Exposed aliphatic and methionine side chains lie among charged and polar groups at this site on an Asp23/Gls24 family envelope stress response protein from Eubacteriales. The chemical problem was to cover the nonpolar surface while accommodating its polar neighbours. All structures and binding effects described here were computed by a predictive model, and none was measured in a laboratory.

Target sequence: MEKRSNKPVGSIKVSDSVIVKMAELATAEIDGVYCRGQAPAPSNTRSKVLGPVRARLGAETAEIHVDIIVLEGYNAVNVAENVQKSIKSAIQSMTNFTVTKVDVNVAGIKFKESAE

Starting sequence of the 76-residue minibinder: ELSLEEFFEEALEELEEFAEEKFEDNEEAREKAEEYIDLFEELYEEFRQQDMPEEEIIEQFKNFHEAIWKRIQKLA

In silico complex, binder last:
Amino acid sequence: MEKRSNKPVGSIKVSDSVIVKMAELATAEIDGVYCRGQAPAPSNTRSKVLGPVRARLGAETAEIHVDIIVLEGYNAVNVAENVQKSIKSAIQSMTNFTVTKVDVNVAGIKFKESAE
Amino acid sequence: ELSLEEFFEEALEELEEFAEEKFEDNEEAREKAEEYIDLFEELYEEFRQQDMPEEEIIEQFKNFHEAIWKRIQKLA
Repeated sequence: MEKRSNKPVGSIKVSDSVIVKMAELATAEIDGVYCRGQAPAPSNTRSKVLGPVRARLGAETAEIHVDIIVLEGYNAVNVAENVQKSIKSAIQSMTNFTVTKVDVNVAGIKFKESAE
Repeated sequence: ELSLEEFFEEALEELEEFAEEKFEDNEEAREKAEEYIDLFEELYEEFRQQDMPEEEIIEQFKNFHEAIWKRIQKLA
């Protein structure tokens, strides 16, 4: 009868999409990250962050991959490191997952000079 | 004591009221808080579909709620 209460031993299943949203929000908190802005019709540019974010979930582990575009004037390495820290903190504080890997790829730079 | 749905509805109202009052003059923070609130709603839909006792679901959903609160409060 060891299973009397160990049903909670099984963690709540959190889908990839929820983990991806957590990572997207955590990424958008970091100064210097360009948000896509075009995903929705020009209504709420801050509610849609970059894509694609991908998550690979194990039983209690998560591996995150995110591509970011860094705003001109920011140090891309520093921004990427801050994104890594933010994603790890968010997922581990909101879930019982251990984040084993956060790959942040700087896919480009967004230049502000073209403010036409 | 409360069902999962009742807890969610009360917690959601609490989050929305806090964000509206606290960030009245800070649109950027309010937008970010609303995104966390959207995540809270999406997670509720996933939690309600779990194949486990409701009390266990509620216990874990309360932990998520607390984490969301902390993230939103950091925006203040």

Each mutant carried one or more replacements in the binder and was compared with the parent sequence, meaning the best design up to that point.

## Mutant 1

A67->W enlarged a small side chain in binder helix 3 that rested against target M94. Per the model, binding moved upward relative to the parent sequence. The tryptophan kept that contact and reached target M22 and A90, probably covering nonpolar surface that a methyl group left open. The replacement was carried forward.

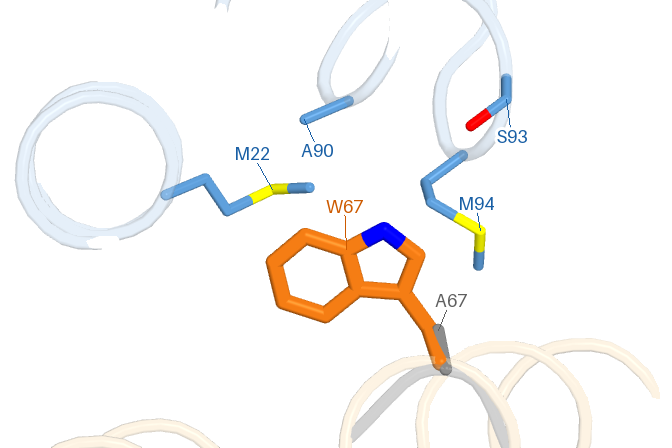
A67->W beside target M22, A90, S93 and M94, with the old side chain gray, the new one orange and target residues blue. Each close-up shows one of several predicted models, with close polar atoms joined by dashes; only those that persist from model to model count as bonds in the text.

## Mutant 2

Here E56->S was examined, at a helix 3 glutamate that touched target V9. Predicted binding was essentially unaffected. The serine made no lasting contact, suggesting that this peripheral interaction contributed little. The parent sequence was retained.

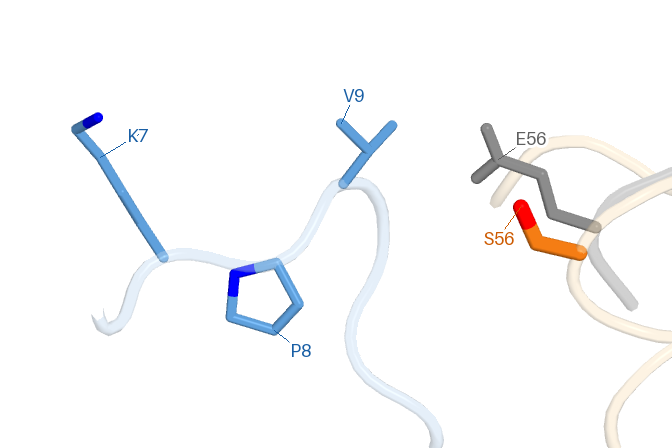
E56->S with target K7, P8 and V9.

## Mutant 3

E35->Q + E46->L + R71->Q removed three charges. Binder E35 had lain against target L25, E46 had hydrogen-bonded to target S15, including its backbone, and R71 had formed a salt bridge with target E29. The interface was predicted to become much weaker, and the mutant was discarded. The model could not place it reliably. Leucine cannot hydrogen-bond through its side chain and glutamine cannot form a salt bridge, so lost polar anchoring was plausible, although no single replacement could be blamed.

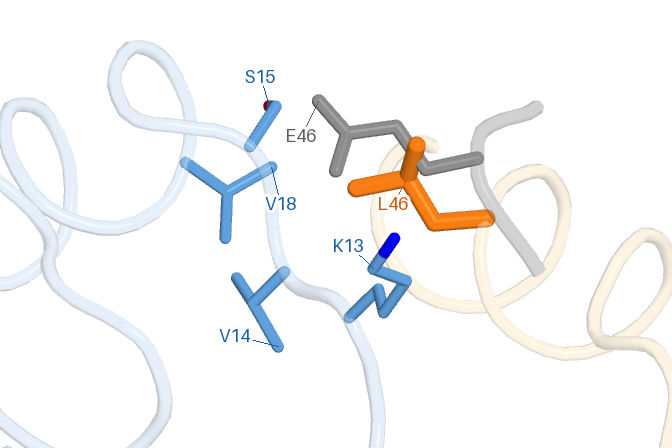
E46->L with target K13, V14, S15 and V18.

## Mutant 4

Y36->M replaced a helix 2 tyrosine that contacted target L25 and hydrogen-bonded to target E29. Modelled binding moved downward, and the parent sequence stood. Methionine preserved the L25 contact but lost the hydrogen bond. That loss, or the exchange of a rigid ring for a flexible chain, may have mattered in this background.

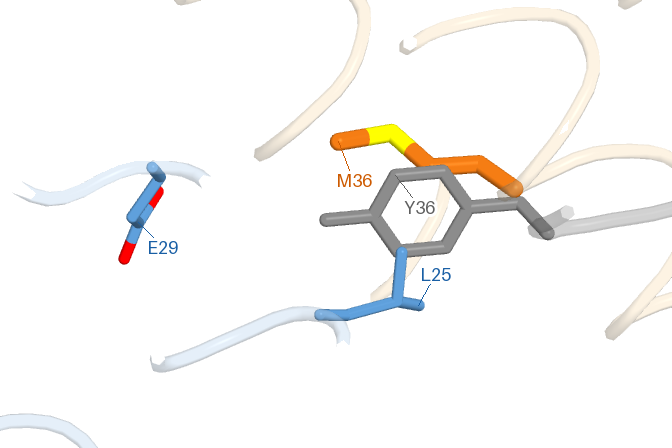
Y36->M with target L25 and E29.

## Mutant 5

Here L39->I + L43->I + E56->D was examined. Binder L39 had touched target V18, K21 and L25, while L43 met V18 and E56 met V9. Predicted binding was diminished, and the mutant was set aside. Both isoleucines lacked the V18 contact, and D56 only grazed target I12. Branching nearer the backbone may have spoiled the fit around V18, but the three effects were not separated.

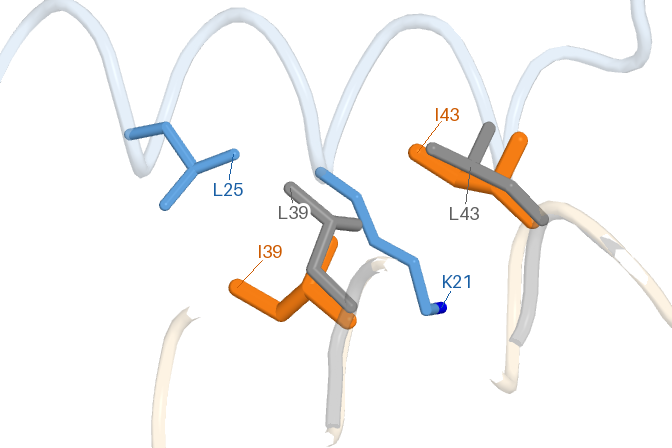
L39->I + L43->I with target K21 and L25.

## Mutant 6

E42->V altered a helix 2 glutamate that hydrogen-bonded to target S17, contacted V18 and formed a salt bridge with K21. The modelled interface became neither stronger nor weaker, leaving the parent sequence in place. Valine merely brushed V18, so the polar interactions appeared dispensable, perhaps because water competes effectively for such groups.

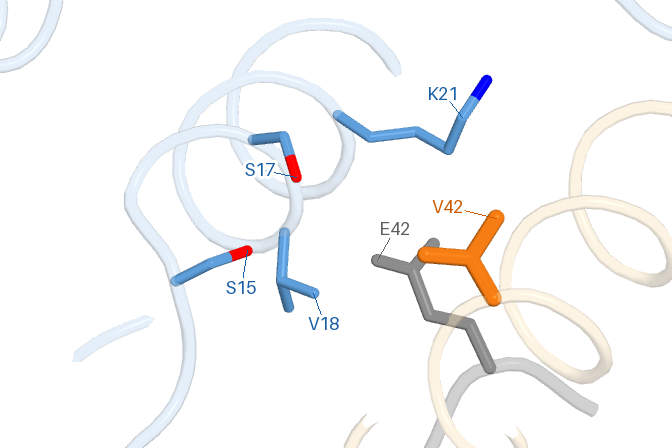
E42->V with target S15, S17, V18 and K21.

## Mutant 7

E42->K reversed the charge of the same glutamate, the partner of target S17, V18 and K21. Per the model, binding moved neither up nor down, and the replacement was not kept. The lysine lay against V18, while binder E35 took over the salt bridge to K21, possibly compensating for the change.

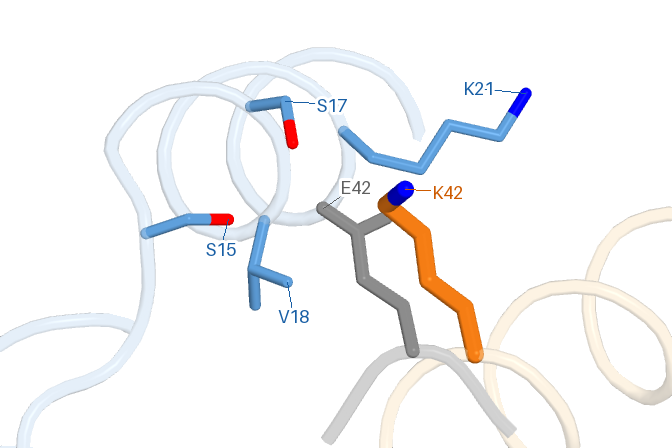
E42->K with target S15, S17, V18 and K21.

## Mutant 8

Here Q50->L was examined, at a binder loop residue that touched target I12 and hydrogen-bonded to the target K13 backbone. Predicted binding was diminished, so the glutamine stayed. Leucine still met I12, but the K13 bond disappeared, as did the bond from binder E46 to the target S15 backbone. A nonpolar side chain probably suited this stretch of exposed backbone poorly.

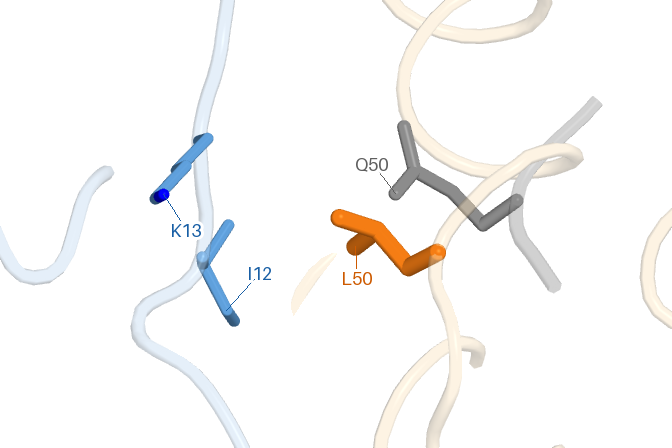
Q50->L with target I12 and K13.

## Mutant 9

L39->W enlarged the helix 2 leucine that contacted target V18, K21 and L25. The predicted interface was about as strong as before, and the parent sequence was kept. The binder shifted, with W39 meeting target K21, M22 and L25. Binder E42 lost its contacts, while E35 paired with target K21, and M52 and I57 reached target S11 and I12, respectively. Gains and losses apparently cancelled.

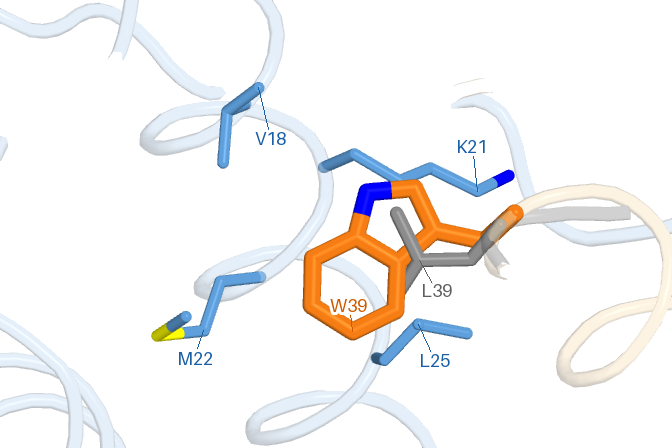
L39->W with target V18, K21, M22 and L25.

## Mutant 10

F64->W enlarged a helix 3 aromatic residue that rested on target M22 and M94. Per the model, binding moved upward, and this mutant became the parent sequence. Tryptophan kept both methionine contacts and extended to target V14 and T95. Broader coverage of this largely nonpolar patch probably outweighed the loss of the hydrogen bond between binder Q50 and the target K13 backbone.

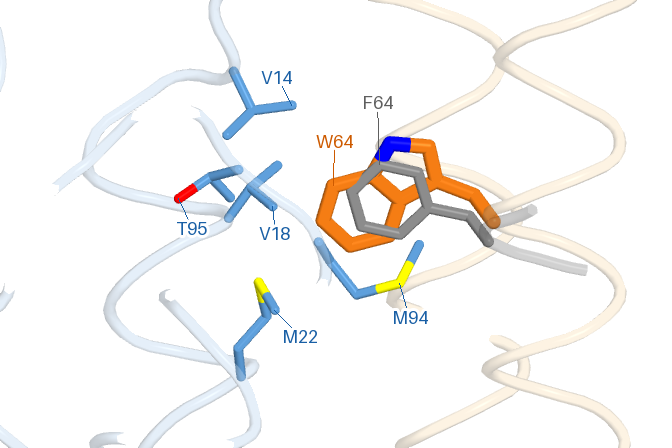
F64->W with target V14, V18, M22, M94 and T95.

## Mutant 11

Here A76->N was examined, at the binder's C-terminal residue, which had no stable target contact. Predicted binding was about the same, and the replacement was dropped. Asparagine also stayed clear of the target, consistent with a position outside the interface.

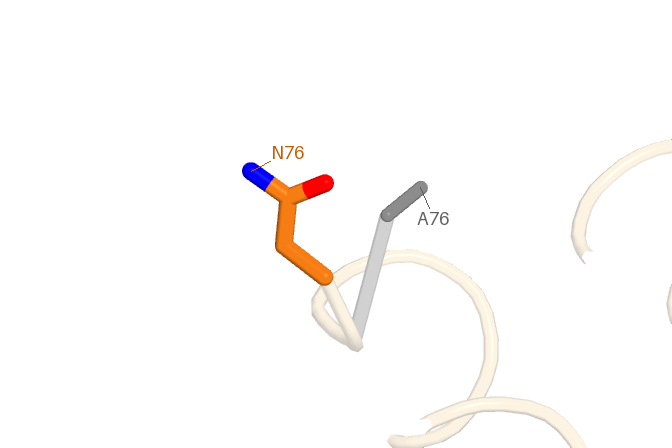
A76->N, with no target residue near enough to be drawn.

## Mutant 12

Y36->P + E42->Q + E59->A altered two interface residues and one without steady contact, E59. Binder Y36 had touched target L25 and E29 and hydrogen-bonded to the latter. E42 had engaged target S17, V18 and K21, the last through a salt bridge. The interface was predicted to become stronger, and all three replacements were carried forward.

P36 touched L25, Q42 hydrogen-bonded to S17 and K21 while keeping V18, and A59 made no lasting contact. Binder W64 gained target V18, and W67 and R71 gained target L25, although E35 lost it. Closer seating of helix 3 may have helped, but no replacement could be credited individually. The tyrosine's hydrogen bond, also absent in mutant 4, was evidently not essential.

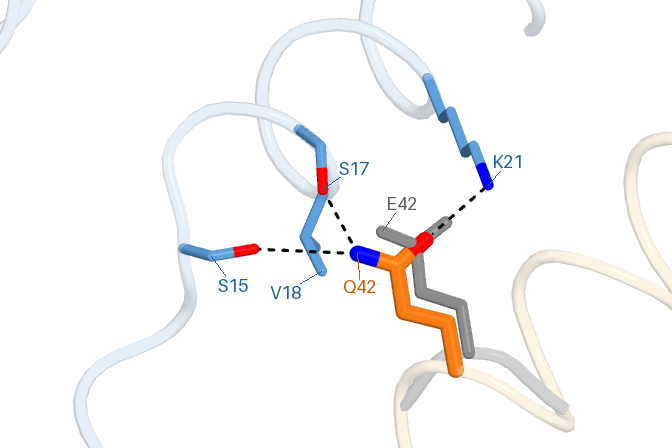
E42->Q with target S15, S17, V18 and K21.

## Mutant 13

F18->V + E27->P + I57->L changed binder F18 in helix 1 and E27 in helix 2, neither in steady contact with the target, and I57 in helix 3, which touched target I12. Modelled binding moved sharply downward, and the mutant was rejected. None of the new residues held a target contact, and binder Q60 lost its hydrogen bond to the target I12 backbone. Disruption around I12 was one possible cause, and altered folding of the binder another.

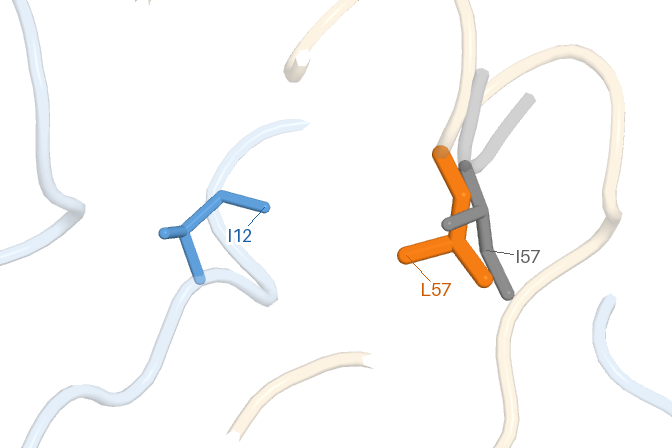
I57->L with target I12.

## Mutant 14

Here E35->Q + E46->P + K74->R was examined. Binder E35 had sat near the like-charged target E24, E46 had contacted and hydrogen-bonded to target S15, and K74 had touched target E29. Predicted binding was greatly diminished, and the parent sequence remained. No trustworthy binding arrangement emerged. Proline could not reproduce the S15 bonds and may have distorted helix 2. However, this mutant and mutant 3 both combined loss of E46 with E35->Q, so the cause stayed unresolved.

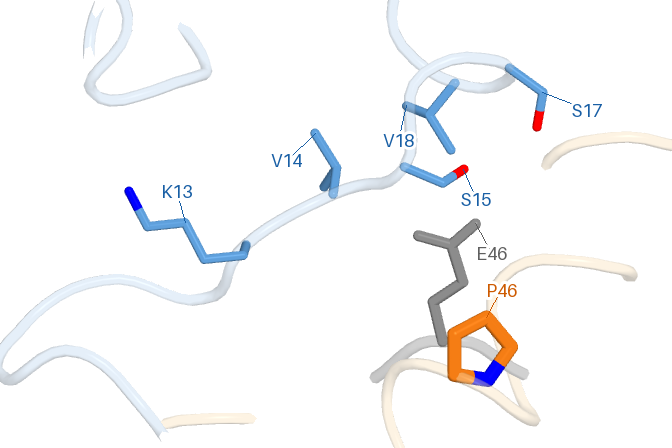
E46->P with target K13, V14, S15, S17 and V18.

## Mutant 15

E28->N shortened and neutralized a helix 2 residue that touched target G37. The modelled interface became neither stronger nor weaker, and the replacement was not adopted. Asparagine lost the contact, and binder E35 no longer lay near target E24. Both effects were probably minor, or offset each other.

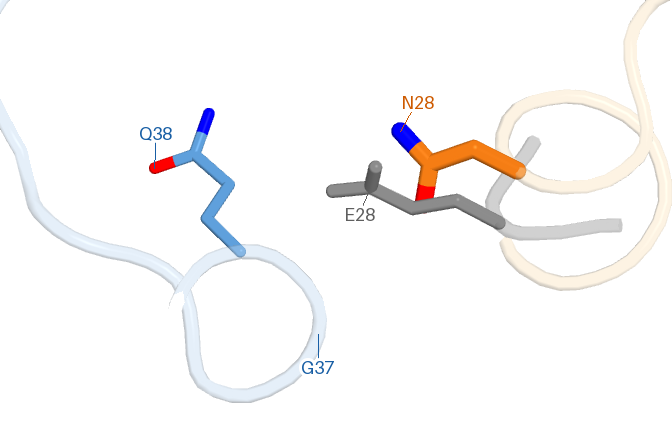
E28->N with target G37 and Q38.

## Mutant 16

E28->M + L43->S + Q50->M replaced binder residues that touched target G37, V18 and I12, respectively. Per the model, binding fell steeply, and the mutant was discarded. M28 and S43 had no stable contacts, whereas M50 met target I12 and V14. Binder Q60 lost its bond to the I12 backbone, and W64 lost target T95. A small polar serine was a plausible liability opposite V18, though it was not tested alone.

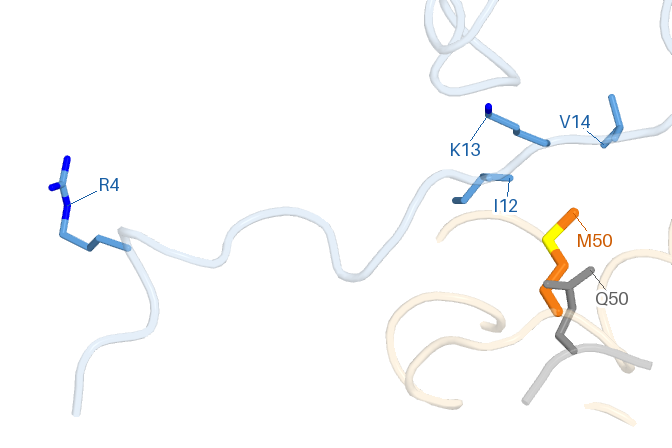
Q50->M with target R4, I12, K13 and V14.

## Mutant 17

Here N63->Q was examined, at a helix 3 residue in marginal contact with target M94. Predicted binding was essentially unaffected, and the parent sequence was retained. Glutamine likewise only skimmed M94, so the longer amide seemed to add little.

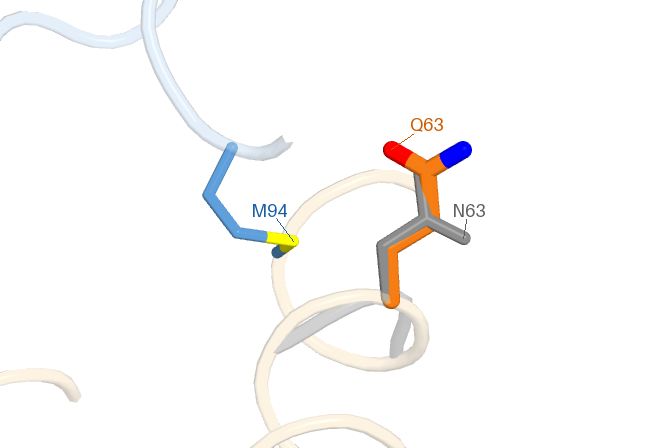
N63->Q with target M94.

## Mutant 18

I57->L was made alone, at the helix 3 isoleucine that touched target I12. The interface was predicted to become much weaker, and the isoleucine was kept. Leucine lost I12, binder Q60 lost its bond to the I12 backbone, and W64 moved from target V18 toward I12 and the M94 backbone. Because the two residues are isomers, shape was the likely cause. This replacement was enough to account for a drop like that of mutant 13.

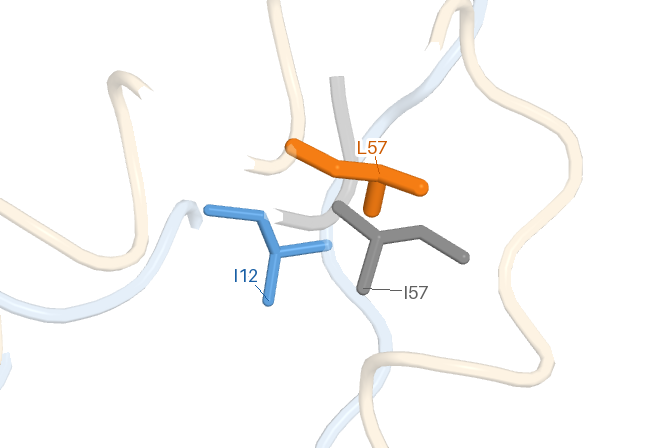
I57->L with target I12.

## Mutant 19

F47->L removed a helix 2 aromatic ring that rested on target I12. Modelled binding moved far downward, and the replacement was rejected. Leucine did not maintain the contact. Binder Q60 exchanged its bond to the I12 backbone for one to the target M94 backbone, and W64 lost target T95. The larger ring probably helped hold I12 in place against the binder.

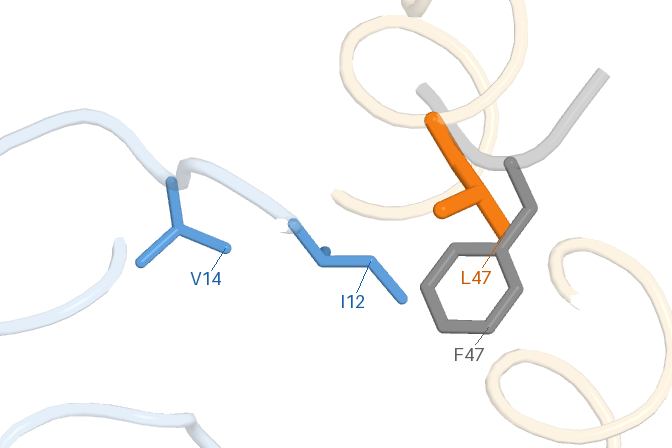
F47->L with target I12 and V14.

## Final design and target preferences

The best design was mutant 12, which differed from the start by Y36->P + E42->Q + E59->A + F64->W + A67->W. It was predicted to bind far better than the starting sequence, with a confidently modelled interface.

Final sequence: ELSLEEFFEEALEELEEFAEEKFEDNEEAREKAEEPIDLFEQLYEEFRQQDMPEEEIIAQFKNWHEWIWKRIQKLA

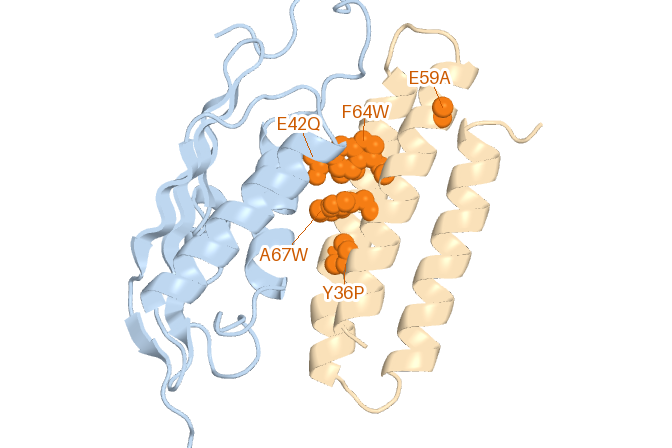
The final complex, with the target pale blue, the binder pale orange and side chains that differ from the start as orange spheres.

The predictions favored large aromatic side chains at binder positions 64 and 67, where tryptophans covered target M22, M94 and their neighbours. Around target I12, they favored F47 and I57, supported by the backbone hydrogen bond from Q60. Even conservative leucine replacements at 47 and 57 were heavily penalized, and glutamine was preferred to leucine at 50.

With less certainty, because the evidence came largely from combined replacements, they favored binder leucines at 39 and 43 against target V18, E46 for hydrogen bonding to target S15, and R71 opposite target E29. At binder position 36, methionine alone was unfavorable, whereas proline was accepted in combination. Position 42 tolerated varied chemistry, and the single replacements at 28, 56, 63 and 76 mattered little. The models thus favored broad coverage of the methionine patch while avoiding changes of shape around I12 or loss of polar partners along the adjoining target loop.